# Side-chain edits in a minibinder against a bacterial SCP2 domain

Target, an SCP2 domain-containing protein from a Gammaproteobacteria bacterium: MDGKQVNKMADQRQAGTSYQLAQEIFVQGLAGDPANREFMGRHNRTIQFEIEGEPPFIVEVRDGRVAMREGVLADPDLGVKANPDVFRQVFRGLMSPGEAWMDDKWWVGGAFSDYVGTSWMMRLIKAGIRSRMQQIW

Starting design, an 81-residue minibinder: SETKKFDKAVAQTYGVFERIKGNEKPTVEDLKNYLKALEFYIKELEKYVPNPKFKFDALDVIELAKGFYQKVDKELKELES

Co-folded model of the target and the binder:
């Protein structure tokens, strides 16, 4: 039975496919690894994700914990805007968040030139990918 | 204040990132200058790492700057080969 292959394809076709990948990286990977707790706890930020053609969603990192939901915030601290292909490449570790930003393949940033928050968010993504890869490989 | 100095160092580092991003066809000289600037600001930010108030924030910007460094260095080597 090749249900694992079929399940991966079906997950990619569901509404919120980028949401599911983000949930895997932020909730299972990042928040699921105690080694990330101190780093995650340095800031409290909301991150608005806007992925082309998909429902927008929010990641909140607060007191070293992660919560996610679909929706739009009026005043998010940080934001990510991307097409789904770039989002997938970054969140699967095929392209770093910084490289994607350097090459203008996606937009990342924050209110009032929040450079510290932006850099921290990029590190959160990389840490989540690293922790998740260690869990499944 | 020390916080103002740190914030300025971060902003200046991001200024280098924006210059790299804004140059669609960098010369060999441009790339070499970007590497020097990135090394300079990485060193400036490293001065803040012993201070717990700034440690993780400094490390986050340093990590991004090292990513830019690797990308620029690769591009320079490709132009010179």
């Amino acid at each position: 039975m090749d249900g694992k292959q079929v399940n991966k394809m079906a997950d990619q076709r569901q509404a919120g496919t980028s949401y599911q990948l983000a949930q895997e990286i932020f909730v299972q990977g990042l928040a699921g690894d105690p080694a990330n707790r101190e780093f995650m706890g340095r800031h409290n930020r909301t991150i608005q994700f806007e992925i082309e053609g998909e429902p927008p969603f929010i990641v909140e990192v607060r007191d070293g914990r992660v919560a996610m939901r679909e929706g739009v915030l009026a005043d998010p601290d940080l934001g990510v805007k991307a097409n789904p292909d770039v989002f997938r490449q970054v969140f699967r570790g095929l392209m770093s968040p910084g490289e994607a930003w350097m090459d203008d393949k996606w937009w990342v940033g924050g209110a009032f030139s929040d450079y510290v928050g932006t850099s921290w968010m990029m590190r959160l993504i990389k840490a989540g990918i690293r922790s998740r890869m260690q869990q499944i490989w | 204040s020390e916080t103002k100095k740190f914030d300025k160092a971060v902003a200046q580092t991001y200024g280098v990132f924006e210059r790299i991003k804004g140059n669609e066809k960098p010369t060999v000289e441009d790339l070499k200058n970007y590497l020097k600037a990135l090394e300079f600001y990485i060193k400036e930010l490293e001065k803040y790492v012993p201070n717990p108030k700034f440690k993780f924030d400094a490390l986050d910007v340093i990590e991004l700057a090292k990513g830019f460094y690797q990308k620029v260095d690769k591009e320079l080597k490709e132009l010179e080969s």

The site is mostly helical. Target W101, M102, Y115, V116 and M122 offer nonpolar surface, while R42, R123, K126, D103 and D104 supply charges. The binder meets it with helix 1 (V10, A11, Y14, F17, K21) and helix 3 (F56, D57, D60, E63, L64, F68, K71).

All structures and effects on binding are computed, so they are plausible estimates rather than measurements. Each variant is built on and compared with the baseline, the best design up to that point.

## 1. G67L

G67L ranks far higher than the starting design. Glycine in helix 3 only grazes target M102, whereas leucine rests against target G98 and E99, and binder V10 gains contact with target V116. Leucine probably fills space left open between two glycines, and it also favors a helix more than glycine does. The edit enters the baseline.

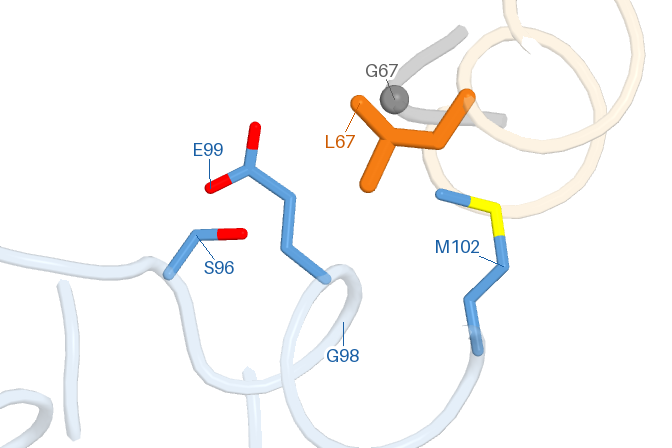
G67L beside target S96, G98, E99 and M102, with the old side chain gray, the new one orange and target residues blue. In every panel, a dashed line is a polar contact in that particular model; only those that persist from model to model count as bonds in the text.

## 2. L64E

L64E is predicted to be very harmful and is dropped. Leucine in helix 3 nestles against target G98, W101 and M122. Glutamate instead hydrogen-bonds to target S96 and the G98 backbone and pairs with K126. The pose shifts, and binder Y14 and D57 lose their hydrogen bonds to target S119 and H43. The new polar contacts apparently cannot replace the nonpolar fit.

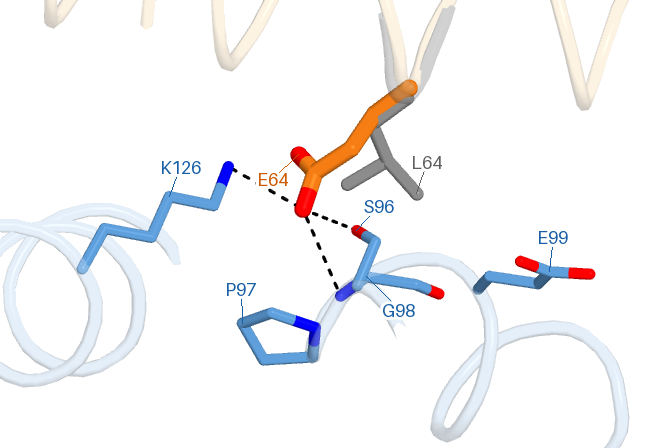
L64E near target S96, G98 and K126, with the old binder laid onto the new pose.

## 3. F56Y

With F56Y, the ranking is essentially unchanged, and the baseline stays. Phenylalanine in helix 3 lies against target E38, R42 and R123, while tyrosine keeps only R123. This suggests that the ring's exact placement among these charged side chains matters little.

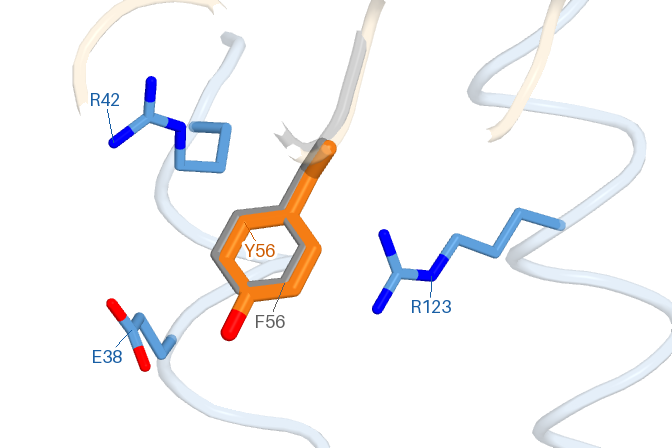
F56Y with target E38, R42 and R123.

## 4. E18F and D60A

Together, E18F and D60A rank better, and both are carried forward. In helix 1, glutamate scarcely reaches target W101, but phenylalanine lies against both W101 and Y115, a natural aromatic match. In helix 3, alanine gives up the salt bridge to target R123 while staying in contact with it and S119. Added aromatic packing is a plausible cause, though neither edit is tested alone.

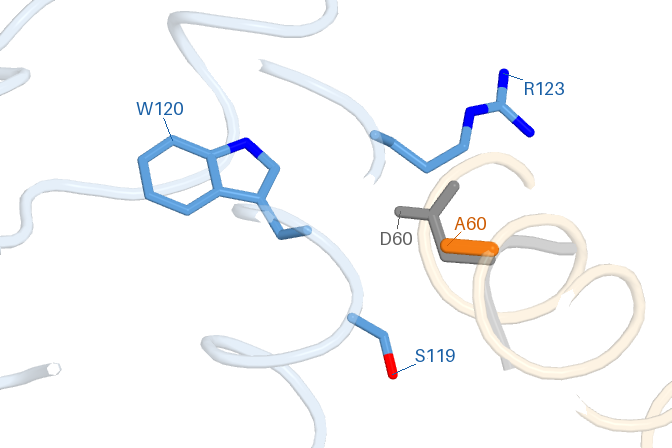
D60A with target S119, W120 and R123.

## 5. E24K

E24K is predicted to be harmless but brings no gain, so it is not kept. The loop glutamate has no lasting target contact, and lysine forms a salt bridge with target D104. A charge pair on a loop may be too exposed to water to add much.

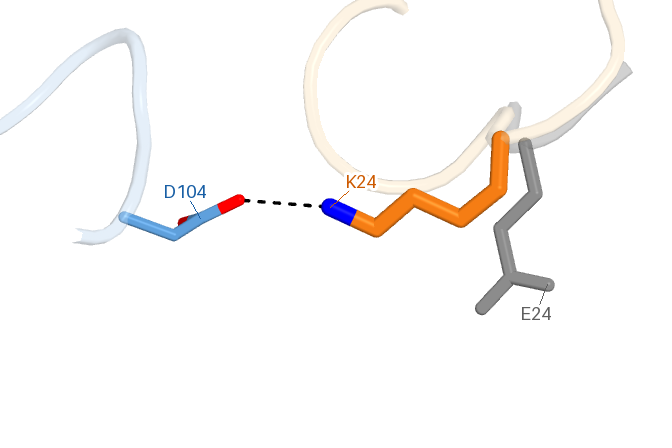
E24K with target D104.

## 6. Y14K and F17M

The combination of Y14K and F17M ranks far lower and is discarded. Tyrosine in helix 1 contacts target W101 and Y115 and hydrogen-bonds to S119. Lysine loses W101 and S119, bonding instead to target T118 and the Y115 backbone. Methionine preserves position 17's contact with target W101. Losing aromatic rings beside that tryptophan is a likely cost, but the edits cannot be separated.

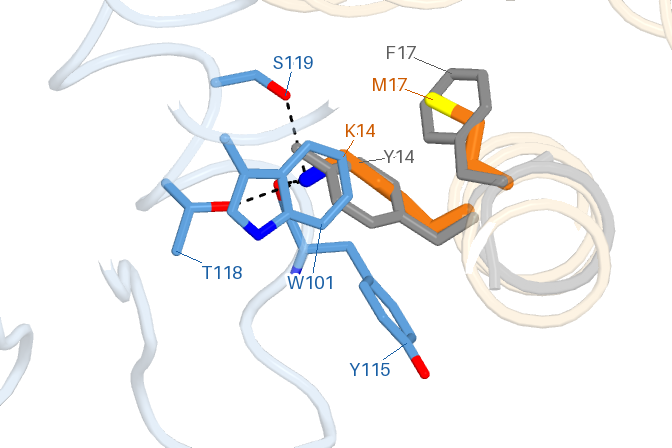
Y14K and F17M with target W101, Y115, T118 and S119.

## 7. F18M and K21W

F18M with K21W is expected to hurt greatly, and neither is kept. In the baseline, binder F18 touches target W101 and Y115, while K21 lies along W101, hydrogen-bonds to its backbone and pairs with target D104. The variant cannot be placed reliably, so its contacts are unknown. Tryptophan lacks lysine's charge and methionine lacks a ring, and either loss could matter.

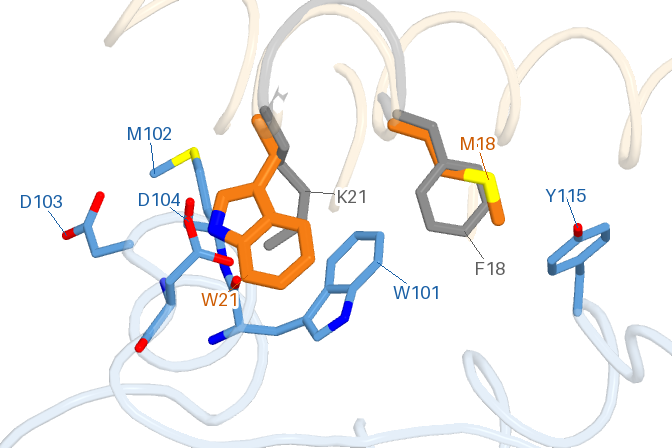
K21W and F18M near target W101, D104 and Y115, with the variant laid onto the earlier design's pose.

## 8. D7L and E39K

D7L and E39K leave the ranking about where it is, and the baseline holds. Position 7 in helix 1 only brushes target V116, whether as aspartate or leucine. Position 39 in helix 2 makes no persistent target contact with either charge. Both seem too peripheral to matter in this pose.

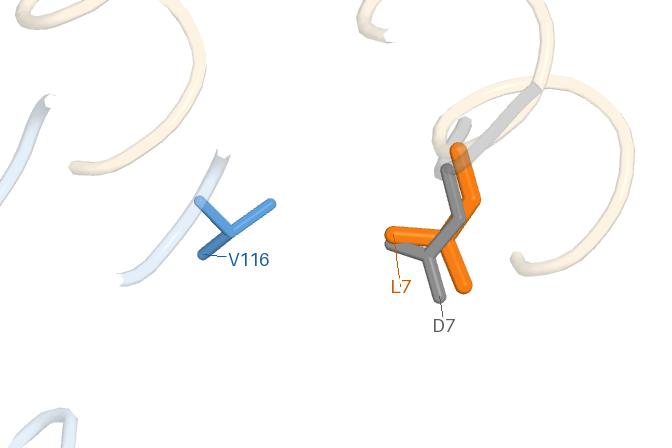
D7L with target V116.

## 9. K4E and F56D

The variant carrying K4E and F56D ranks level with the baseline and is set aside. Position 4 in helix 1 stays clear of the target. At position 56, phenylalanine contacts target E38, F39 and R42. Aspartate loses E38 but adds a salt bridge to R42 and, through its backbone, a hydrogen bond to target R123. These may offset the loss of the ring.

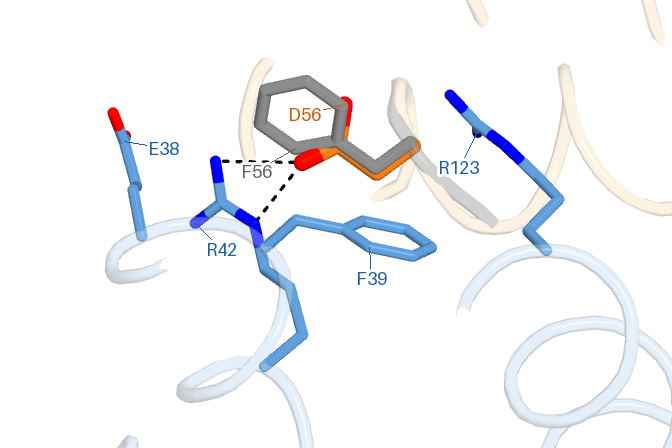
F56D with target E38, F39, R42 and R123.

## 10. Y14L and K71F

Y14L plus K71F ranks much worse, so the baseline is retained. No dependable pose emerges. Leucine lacks the ring that binder Y14 sets against target W101 and Y115, and the hydroxyl it offers S119. In helix 3, binder K71 touches target M102 and pairs with D103, a charge match that phenylalanine cannot make. Either edit could be responsible.

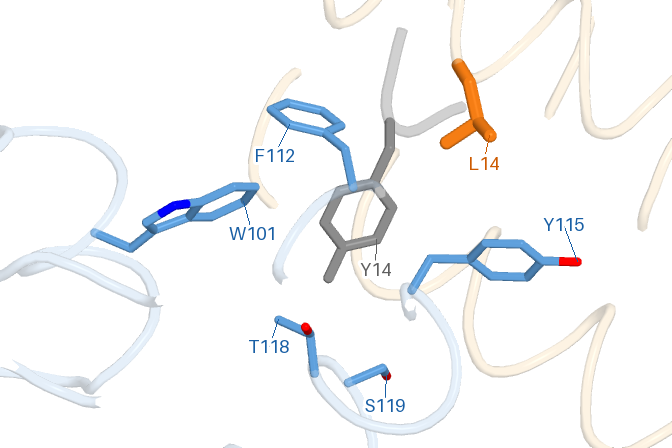
Y14L with target W101, F112, Y115, T118 and S119.

## 11. K8E and E24K

K8E and E24K are predicted to be neutral together and are not adopted. Position 8 in helix 1 has no stable target contact before or after. Binder K24 again pairs with target D104, and again the added salt bridge brings no evident benefit.

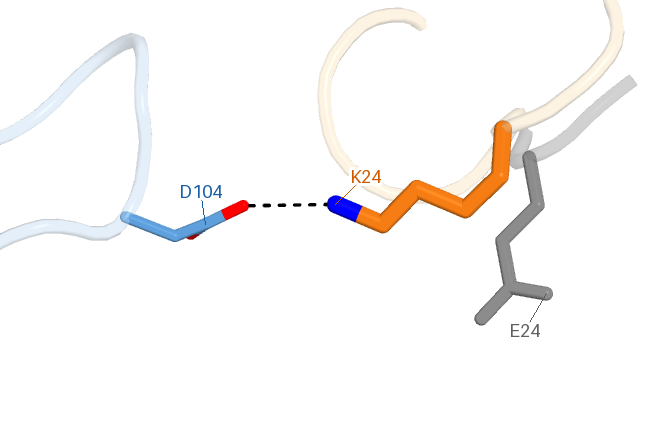
E24K with target D104.

## 12. L59F and L67Y

L59F with L67Y ranks neither higher nor lower, leaving the baseline in place. Position 59 in helix 3 loses its faint contact with target R123. At position 67, tyrosine leaves target G98, keeps E99, and reaches M102 and D103, hydrogen-bonding to the latter. The pose shifts: binder D7 pairs with target R42 and R123, while binder V10 leaves target Y115 and V116. Gains and losses may cancel.

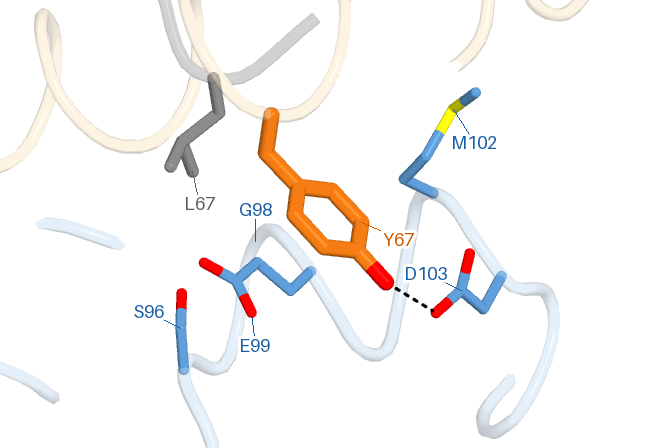
L67Y with target G98, E99, M102 and D103.

## 13. F56L

F56L is expected neither to help nor to hurt, and is not carried forward. Leucine touches target E38, F39 and R42, as phenylalanine does, and neighboring binder D57 gains a salt bridge to target R42. An aromatic ring appears dispensable here.

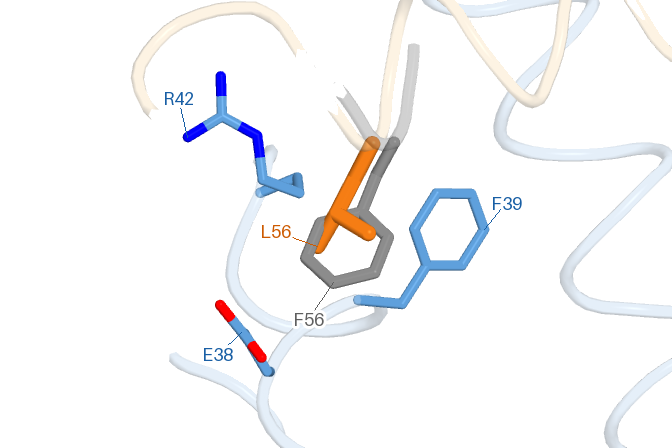
F56L with target E38, F39 and R42.

## 14. D7L and E63Q

Combining D7L with E63Q gives a far lower ranking, and both are dropped. Binder L7 only skims target R42. Glutamine in helix 3 loses the glutamate's salt bridge to target K126, and the pose shifts, taking binder V10 and A11 off target Y115. Since D7L is tolerated in variant 8, the lost charge at position 63 is the likelier cause.

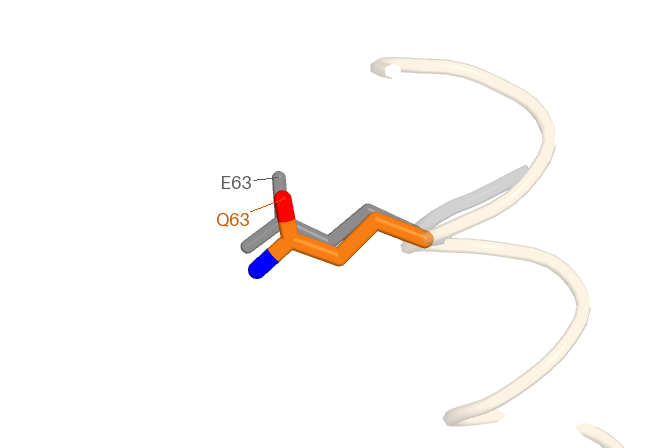
E63Q, with the old binder laid onto the new pose and no target residue close enough to be drawn.

## 15. K21E and E63R

K21E and E63R are jointly predicted to be very harmful and are not kept. The complex has no trustworthy pose. In the baseline, binder K21 pairs with target D104 and binder E63 with target K126. Each reversal would bring like charges together, a plausible explanation, though their separate effects are unknown.

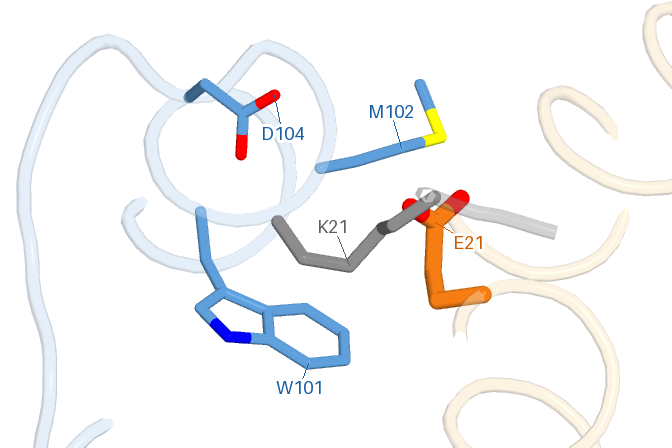
K21E with target W101, M102 and D104.

## 16. F18Q and A60G

F18Q with A60G ranks far worse, and the baseline stands. Glutamine keeps target Y115 but loses W101. Glycine only grazes target S119, M122 and R123, whereas alanine sits against S119 and R123. Binder V10 and A11 also lose contact with target V116 and Y115, respectively. Thinner packing at either position could contribute, as could a less stable helix 3.

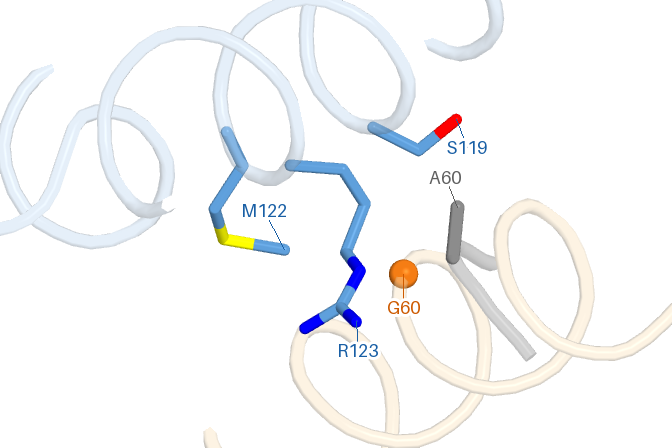
A60G with target S119, M122 and R123.

## What this target wants from a binder

The best design is variant 4, which carries G67L, E18F and D60A and ranks far higher than the start, with a confidently predicted interface.

Final sequence: SETKKFDKAVAQTYGVFFRIKGNEKPTVEDLKNYLKALEFYIKELEKYVPNPKFKFDALAVIELAKLFYQKVDKELKELES

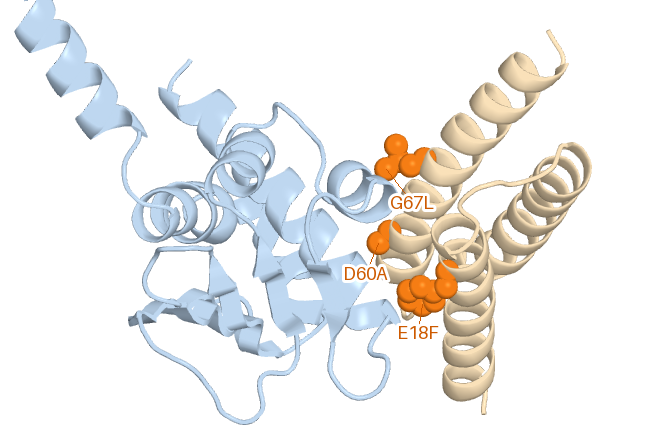
The whole final complex, with the target pale blue, the binder pale orange and side chains that differ from the start as orange spheres.

The predictions favor nonpolar coverage of the target surface around G98, W101, M102 and Y115. The clearest evidence comes from single edits in the binder: position 64 favors leucine over glutamate, and position 67 favors leucine over glycine, with tyrosine tolerated alongside L59F. Binder Y14, F17, F18 and F68 surround target W101 with aromatic rings, and Y14 also hydrogen-bonds to target S119. Replacements at 14, 17 and 18 rank far lower, though always within paired edits, and F68 is untested. Alanine suits position 60 in combination with F18.

Around this core, the predictions favor keeping binder K21, E63 and K71 opposite target D104, K126 and D103, respectively, again on evidence from paired edits. Binder position 56 accepts aromatic, aliphatic or acidic side chains, and the changes tried at 4, 8, 24 and 39 make little difference. The changes to avoid are putting charge into the nonpolar core, stripping its aromatic rings, introducing glycine on the contact face, and removing or reversing the established charge pairs.